# Mutating a helical minibinder against a DUF86 domain-containing protein

The surface covered by the binder was a mostly helical patch, with one short loop, on a DUF86 domain-containing protein from Phenylobacterium sp. Exposed isoleucine and leucine side chains lay there among acidic residues, arginines and histidines, and the 65-residue binder set two helices against them. All structures and outcomes described here came from model predictions, and none from an experiment.

Target sequence: MTERDRSLLEDMRAFARDAVEFLGERDAADLLADKRTQYAVIRAVELVGEAASKVSADTRTSAPDLPWREAIGTRNILIHAYHELDLRLVVATVREHLPPLILRLNALLGDEPT

Starting binder sequence: SEEEDEEETEMLEEFYRDAQEGKEKAEREIEAGDGEDVAEAEKMLALHSVILEQLAKLLEKRAQQ

At the start, binder helix 1 ran along the target from Arg69 to His80, while helix 2 reached from target Ile77 across the Glu84 to Asp86 loop and on to Glu96. Every mutation was made in the binder. Each design was built from, and compared with, the best one so far, called the working design.

## Design 1: Met11Leu and Asp18Gly

When Met11Leu and Asp18Gly were introduced, the predicted complex was weaker. In helix 1, Met11 had rested against target Ile72, and Asp18 had formed a salt bridge with target Arg69 while lying near the like charge of Glu70. The variant could not be placed reliably. Glycine removes the charge and tends to loosen a helix, a plausible cause, but the mutations were not separated. Neither was kept.

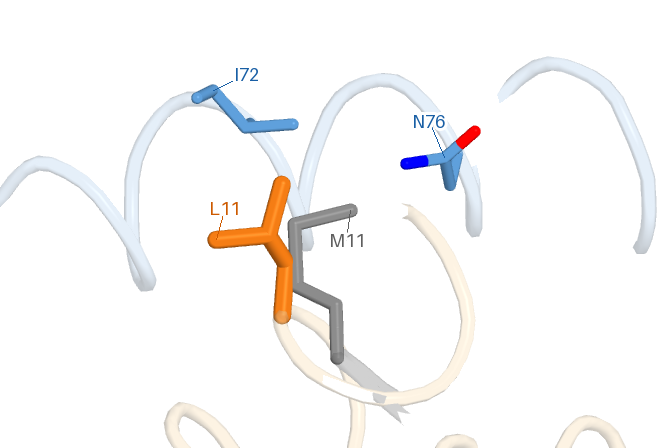
Met11Leu near target Ile72 and Asn76, with the old side chain in gray, the new one in orange and target residues in blue. Throughout, dashed lines are the polar contacts of just the one model drawn; the description keeps to bonds found in a majority of the models.

## Design 2: Glu8His

Glu8His appeared detrimental to predicted binding. Glu8, in helix 1, had made a hydrogen bond to target His80, and with histidine there the model found no convincing arrangement of the complex. A polar, rigid ring may have been a poor partner for His80. The starting sequence remained the working design.

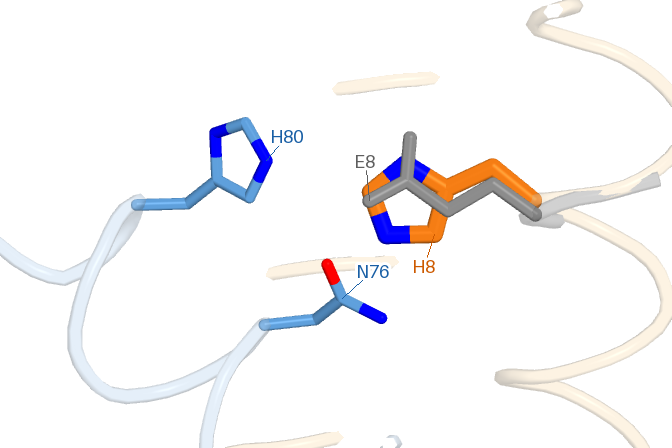
Glu8His, overlaid on the earlier design's pose, beside target Asn76 and His80.

## Design 3: Asp18Glu and Gln54Phe

The binder bearing Asp18Glu and Gln54Phe was predicted to engage the target less tightly than the working design did. Its placement was uncertain. Glutamate preserved the charge that had paired with target Arg69, so suspicion fell on Gln54 in helix 2, which had hydrogen-bonded to the target backbone at Glu84 and Asp86. A phenyl ring cannot make such bonds. Both mutations were dropped.

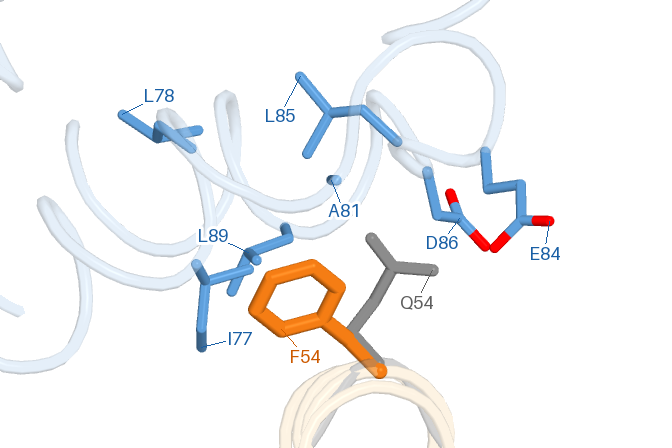
Gln54Phe, overlaid on the earlier design's pose, among target Ile77, Glu84, Leu85, Asp86 and Leu89.

## Design 4: Met11Glu and Ala19Ser

With Met11Glu and Ala19Ser, the binder likely ranked above the working design in computed binding. Position 11 traded a nonpolar contact with target Ile72 for a hydrogen bond to target Asn76, whose amide can donate to a carboxylate. Position 19, also in helix 1, had no lasting target contact before or after. Glu11 was thus the likelier contributor, though it was never tested alone. Both were carried forward.

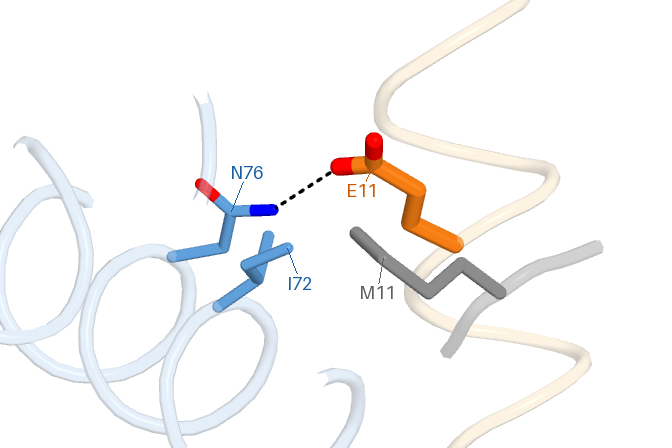
Met11Glu with target Ile72 and Asn76.

## Design 5: Leu12Tyr

The prediction for Leu12Tyr on this target was a probable impairment. Leu12 of helix 1 had lain against target Asn76, and the tyrosine variant had no dependable bound position. The larger ring may not have fitted the interface as it was then arranged, and the working design was unchanged.

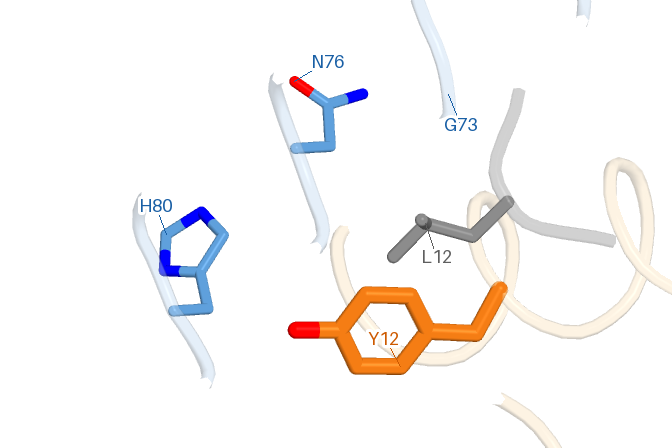
Leu12Tyr near target Gly73, Asn76 and His80.

## Design 6: Lys43Arg and Ala46Val

Lys43Arg with Ala46Val was a gain for modelled binding. In helix 2, Lys43 had only grazed target Glu96, whereas Arg43 lay against it and formed a salt bridge, perhaps helped by its longer reach and broad guanidinium group. Binder Glu40 also ceased to crowd that same negative charge. Position 46 made no steady target contact in either form, and its share was unknown. Both mutations entered the working design.

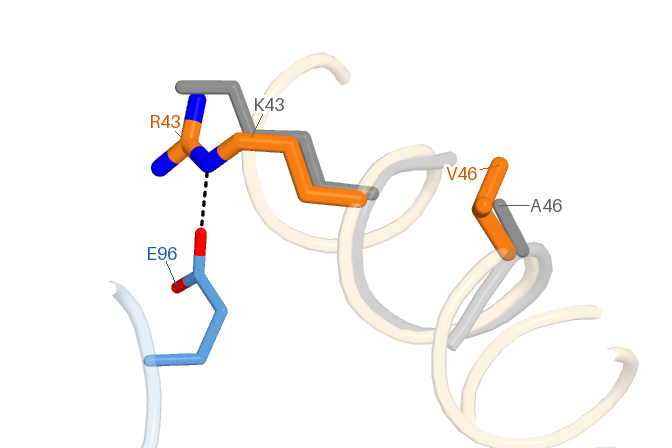
Lys43Arg and Ala46Val with target Glu96.

## Design 7: Gln54Glu and Leu58Phe

When Gln54Glu and Leu58Phe were introduced, the computed complex was much weaker, with no trustworthy geometry. Gln54 had bonded to the backbone of the target loop, and Leu58 had touched target Ile77 and His80. Glutamate lacks glutamine's hydrogen-bond donor and would bring negative charge toward target Glu84 and Asp86, while phenylalanine adds bulk. Either could have been responsible, and neither was retained.

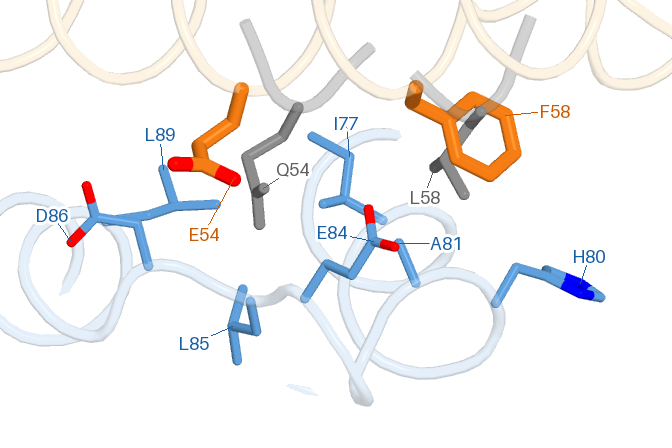
Gln54Glu and Leu58Phe facing target Ile77, His80 and the Glu84 to Asp86 loop.

## Design 8: Glu14Tyr and Gln54Ile

Glu14Tyr with Gln54Ile appeared strongly detrimental to predicted binding. Glu14 in helix 1 had formed a salt bridge with target Arg69, which neutral tyrosine could not keep, and an isoleucine side chain could not replace the bonds from Gln54 to the target loop. Polar contacts on both helices were probably lost, though the complex was too uncertain to show it. The pair was discarded.

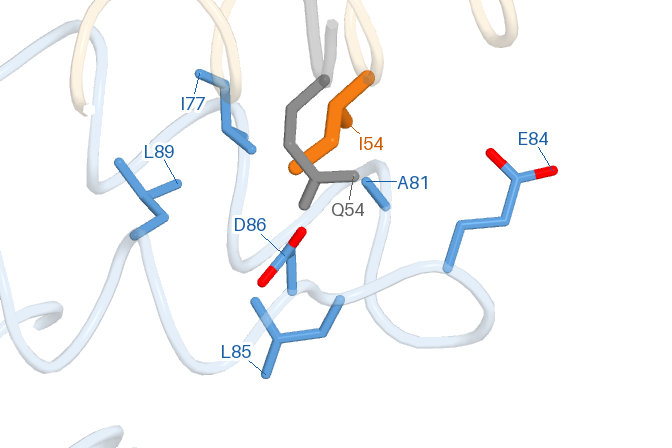
Gln54Ile among target Ile77, Ala81, Glu84, Leu85, Asp86 and Leu89.

## Design 9: Glu14Gln and Val50Trp

The binder bearing Glu14Gln and Val50Trp was expected to engage the target far less tightly than the working design did. Glutamine removed a charge facing target Arg69. Val50, in helix 2, had nestled against target Asp86 and Leu89, where tryptophan may have been too large. No reliable pose emerged to distinguish these explanations, and the working design stood.

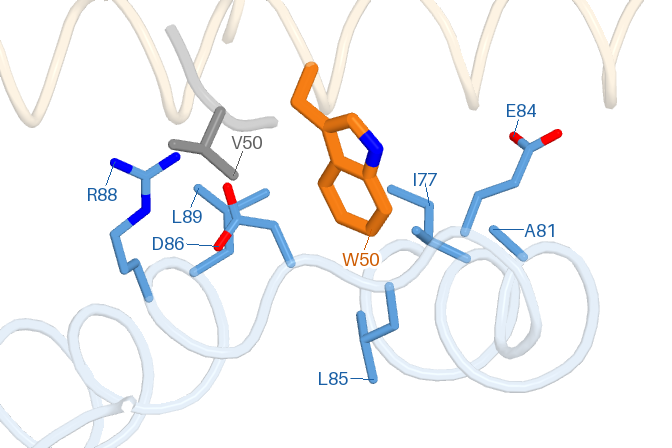
Val50Trp near target Asp86, Arg88 and Leu89.

## Design 10: Phe15Met

With Phe15Met, the binder likely ranked far below the working design in predicted affinity. Phe15 of helix 1 had covered target Arg69, Glu70, Gly73 and Ile77. A glycine leaves a shallow hollow on a helix, which a flat ring probably filled better than flexible methionine could. The variant had no well-defined placement, and Phe15 stayed.

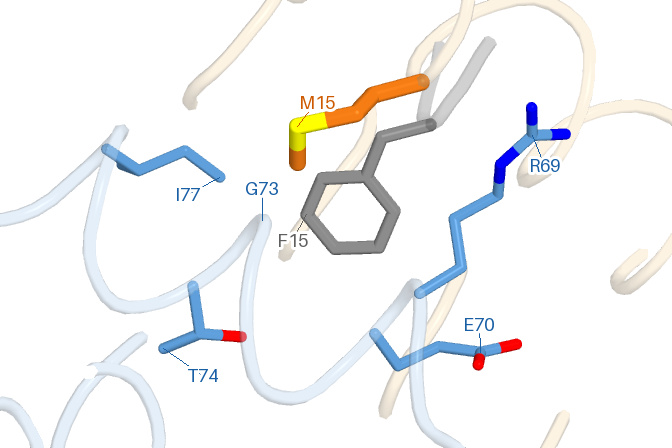
Phe15Met over target Arg69, Glu70, Gly73, Thr74 and Ile77.

## Design 11: Glu8Leu

For Glu8Leu on this target, the model indicated a probable large improvement. Glu8 had hydrogen-bonded to target His80, whereas Leu8 packed against both His80 and Asn76. A hydrogen bond from binder Arg62 to His80 also disappeared. Nonpolar cover here seemed worth more than those bonds, perhaps because exposed hydrogen bonds compete with water. Leu8 was carried forward.

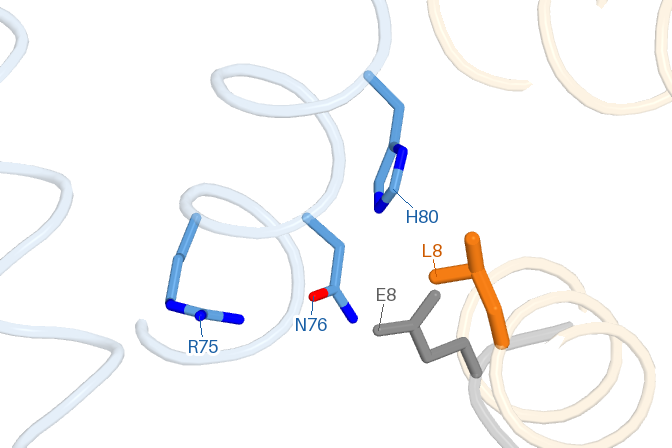
Glu8Leu beside target Arg75, Asn76 and His80.

## Design 12: Asp18Glu and Leu47Phe

Asp18Glu with Leu47Phe was a large loss for computed binding. Glu18 kept the salt bridge to target Arg69. In helix 2, Leu47 had touched target Ala92, Glu96 and His97, while Phe47 touched Glu70, Thr93 and His97. Binder Met44 lost target Glu96 and binder Val50 lost target Asp86, although binder Gln54 gained target Leu89. The ring may have shifted how helix 2 sat. This design was set aside.

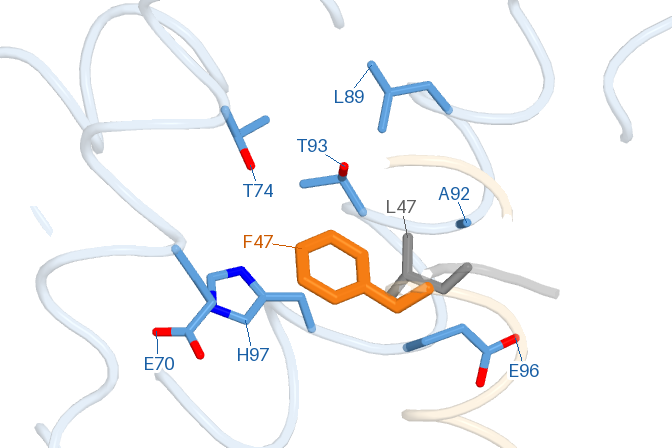
Leu47Phe among target Glu70, Ala92, Thr93, Glu96 and His97.

## Design 13: Ser1Gly and Leu47Phe

When Ser1Gly and Leu47Phe were introduced, the modelled complex was much weaker. Position 1, at the binder's tip, had no steady target contact, and Phe47 again turned toward target Glu70 and Thr93. Binder Phe15, Met44 and Val50 lost contact with target Arg69, Glu96 and Asp86, respectively. Yet new contacts formed too, including a salt bridge from binder Glu40 to target Arg104, so the size of the drop was not well explained. The pair was not kept.

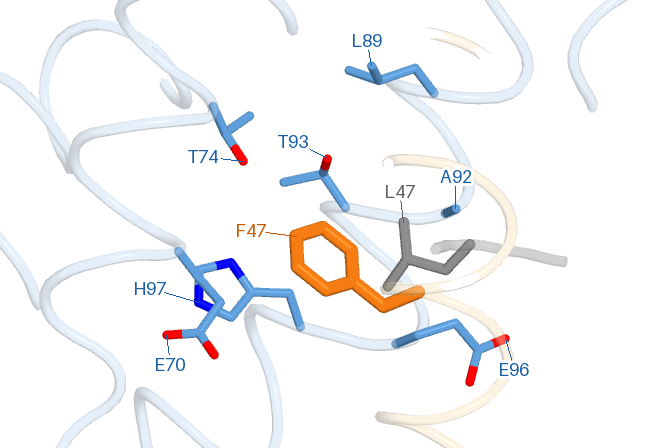
Leu47Phe with target Glu70, Thr74, Thr93 and His97.

## Design 14: Leu47Phe

Leu47Phe alone appeared detrimental to predicted binding. The ring made the same exchange of partners, and binder Phe15 and Met44 again lost target Arg69 and Glu96. Binder Gln54 gave up target Ile77 and gained Leu89. These distant changes suggested that, in this background, the larger side chain disturbed both helices. The working design kept Leu47.

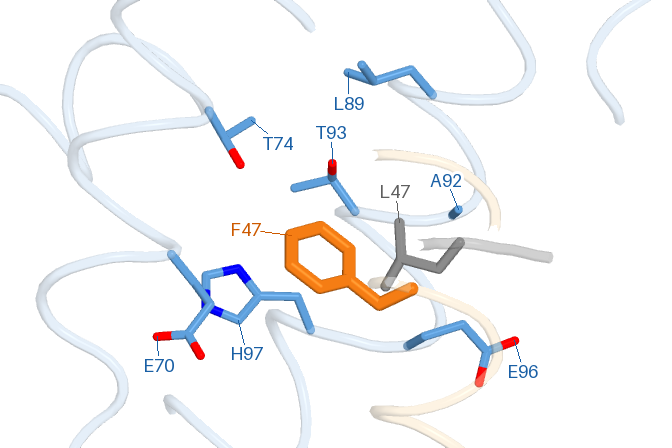
Leu47Phe beside target Glu70, Leu89, Ala92, Thr93 and His97.

## Design 15: Leu12Tyr and Leu47Phe

The binder bearing Leu12Tyr and Leu47Phe was predicted to engage the target more tightly than the working design did. Leu12 had only brushed target Asn76, but Tyr12 rested on target Ile77, while Phe47 met Glu70, Thr93 and His97. Binder Glu40 gained a salt bridge to target Arg104, and binder Val46 took over target Glu96 as Met44 moved to target Glu70. Binder Leu8 and Phe15 lost target Asn76 and Arg69, respectively.

Each mutation had been unfavorable alone, although Leu12Tyr was tested on an earlier working design. One reading was that Phe47 reseated the binder in a way that Tyr12 could support. Both were carried forward.

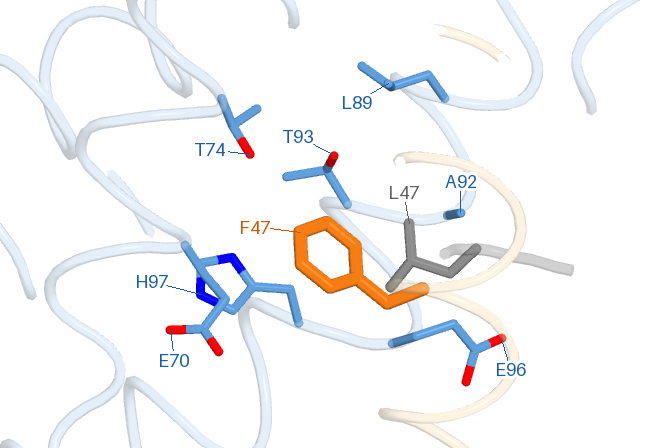
Leu47Phe facing target Glu70, Thr93, Glu96 and His97.

## Design 16: Arg43Leu

With Arg43Leu, the binder likely ranked far below the working design in modelled binding. Arg43 had hydrogen-bonded to the backbone of target Arg95 and lain along Glu96. Leucine offers neither a side-chain donor nor a positive charge, which may explain why the variant could not be positioned with confidence. Arg43 was retained.

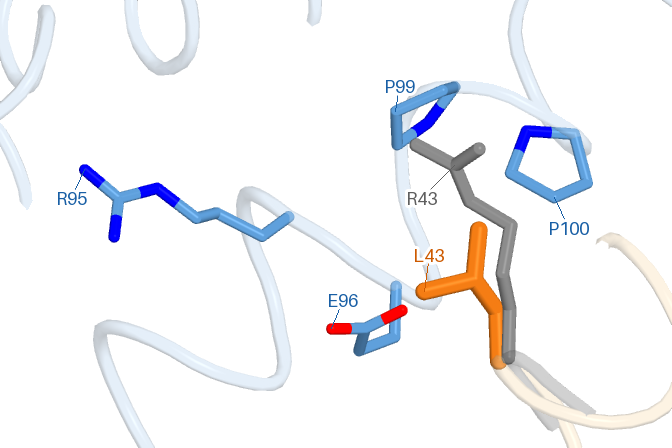
Arg43Leu, overlaid on the earlier design's pose, near target Arg95, Glu96, Pro99 and Pro100.

## Design 17: His48Tyr

The computed verdict on His48Tyr was a probable improvement. At this helix 2 position, both residues touched target Glu70 and hydrogen-bonded to it, so the local contacts did not explain the gain. Elsewhere, binder Phe15, Arg43 and Val50 picked up target Arg69, Pro99 and Arg88, respectively, while binder Met44 left Glu70. The longer tyrosine may have held its bond while letting the helices settle. It joined the working design.

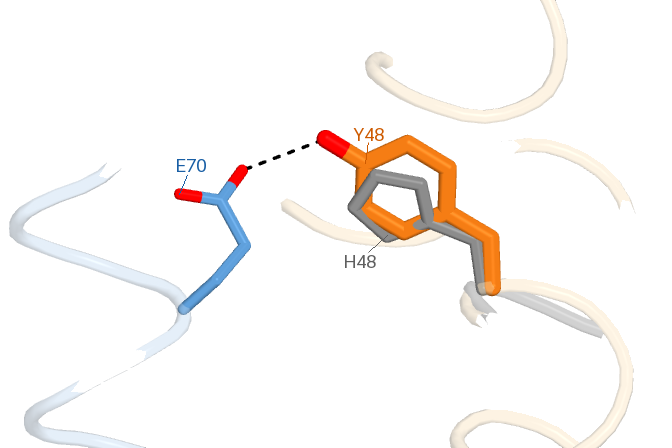
His48Tyr with target Glu70.

## Design 18: Leu8Phe and Val50Pro

Leu8Phe with Val50Pro was a large loss for predicted binding, and no credible complex resulted. Leu8 had touched target His80, and Val50 had sat against target Arg88, Leu89 and Ala92. Proline in the middle of helix 2 would interrupt its backbone hydrogen bonds and was the likelier cause, though the ring at position 8 could have contributed. Both were dropped.

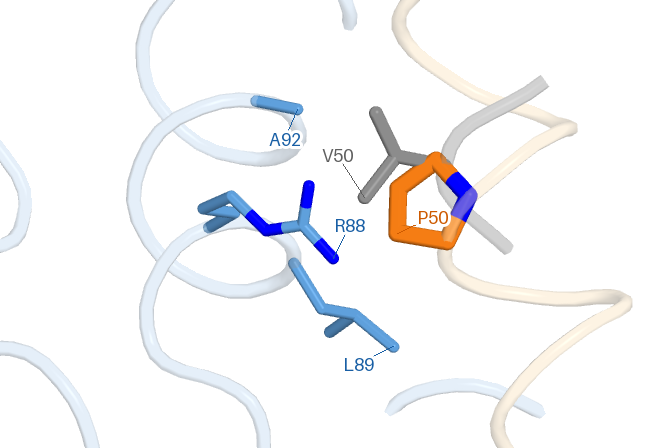
Val50Pro against target Arg88, Leu89 and Ala92.

## Design 19: Ala39Pro and Ile51Leu

When Ala39Pro and Ile51Leu were introduced, the predicted complex was tighter. Position 39 had no steady target contact, and position 51 touched target Leu89 before and after, so their contacts offered little explanation. Binder Glu53 no longer lay near the like charge of target Asp86, which may have helped. Proline is often tolerated near the start of a helix, and leucine favors helices more than isoleucine does. Both were kept.

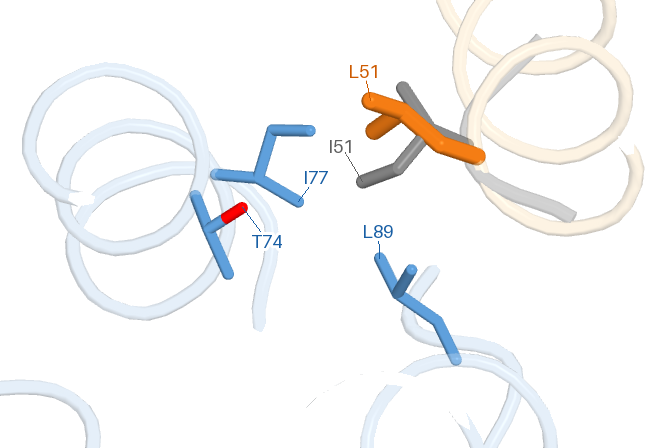
Ile51Leu near target Thr74, Ile77 and Leu89.

## The resulting binder

Design 19 was the best overall, with a confidently modelled interface and predicted binding far better than at the start. It carried Glu8Leu, Met11Glu, Leu12Tyr, Ala19Ser, Ala39Pro, Lys43Arg, Ala46Val, Leu47Phe, His48Tyr and Ile51Leu.

Final binder sequence: SEEEDEELTEEYEEFYRDSQEGKEKAEREIEAGDGEDVPEAERMLVFYSVLLEQLAKLLEKRAQQ

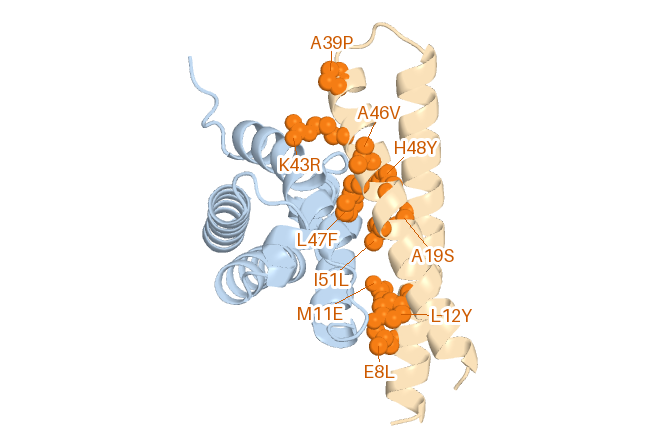
The whole final complex, with the target in pale blue, the binder in pale orange and side chains that differ from the start as orange spheres.

## What this target wanted from a binder

On binder helix 1, the predictions favored leucine at position 8 against target His80 and phenylalanine at 15 over target Gly73 and Ile77. Acidic residues at 11 and 18 paired with target Arg69, and Glu11 also bonded to target Asn76.

On helix 2, they favored arginine at 43 beside target Arg95 and Glu96, tyrosine at 48 bonding to target Glu70, and modest aliphatic side chains at 50 and 51 against target Leu89. Glutamine at 54 held the backbone of the target loop, and every replacement fared worse, though each came with a second mutation. Phenylalanine at 47 was favored only together with tyrosine at 12.

The predictions argued against histidine at binder position 8, methionine at 15 and leucine at 43. With less certainty, because the mutations came in pairs, they also argued against removing the acids at 14 and 18, or placing tryptophan or proline at 50.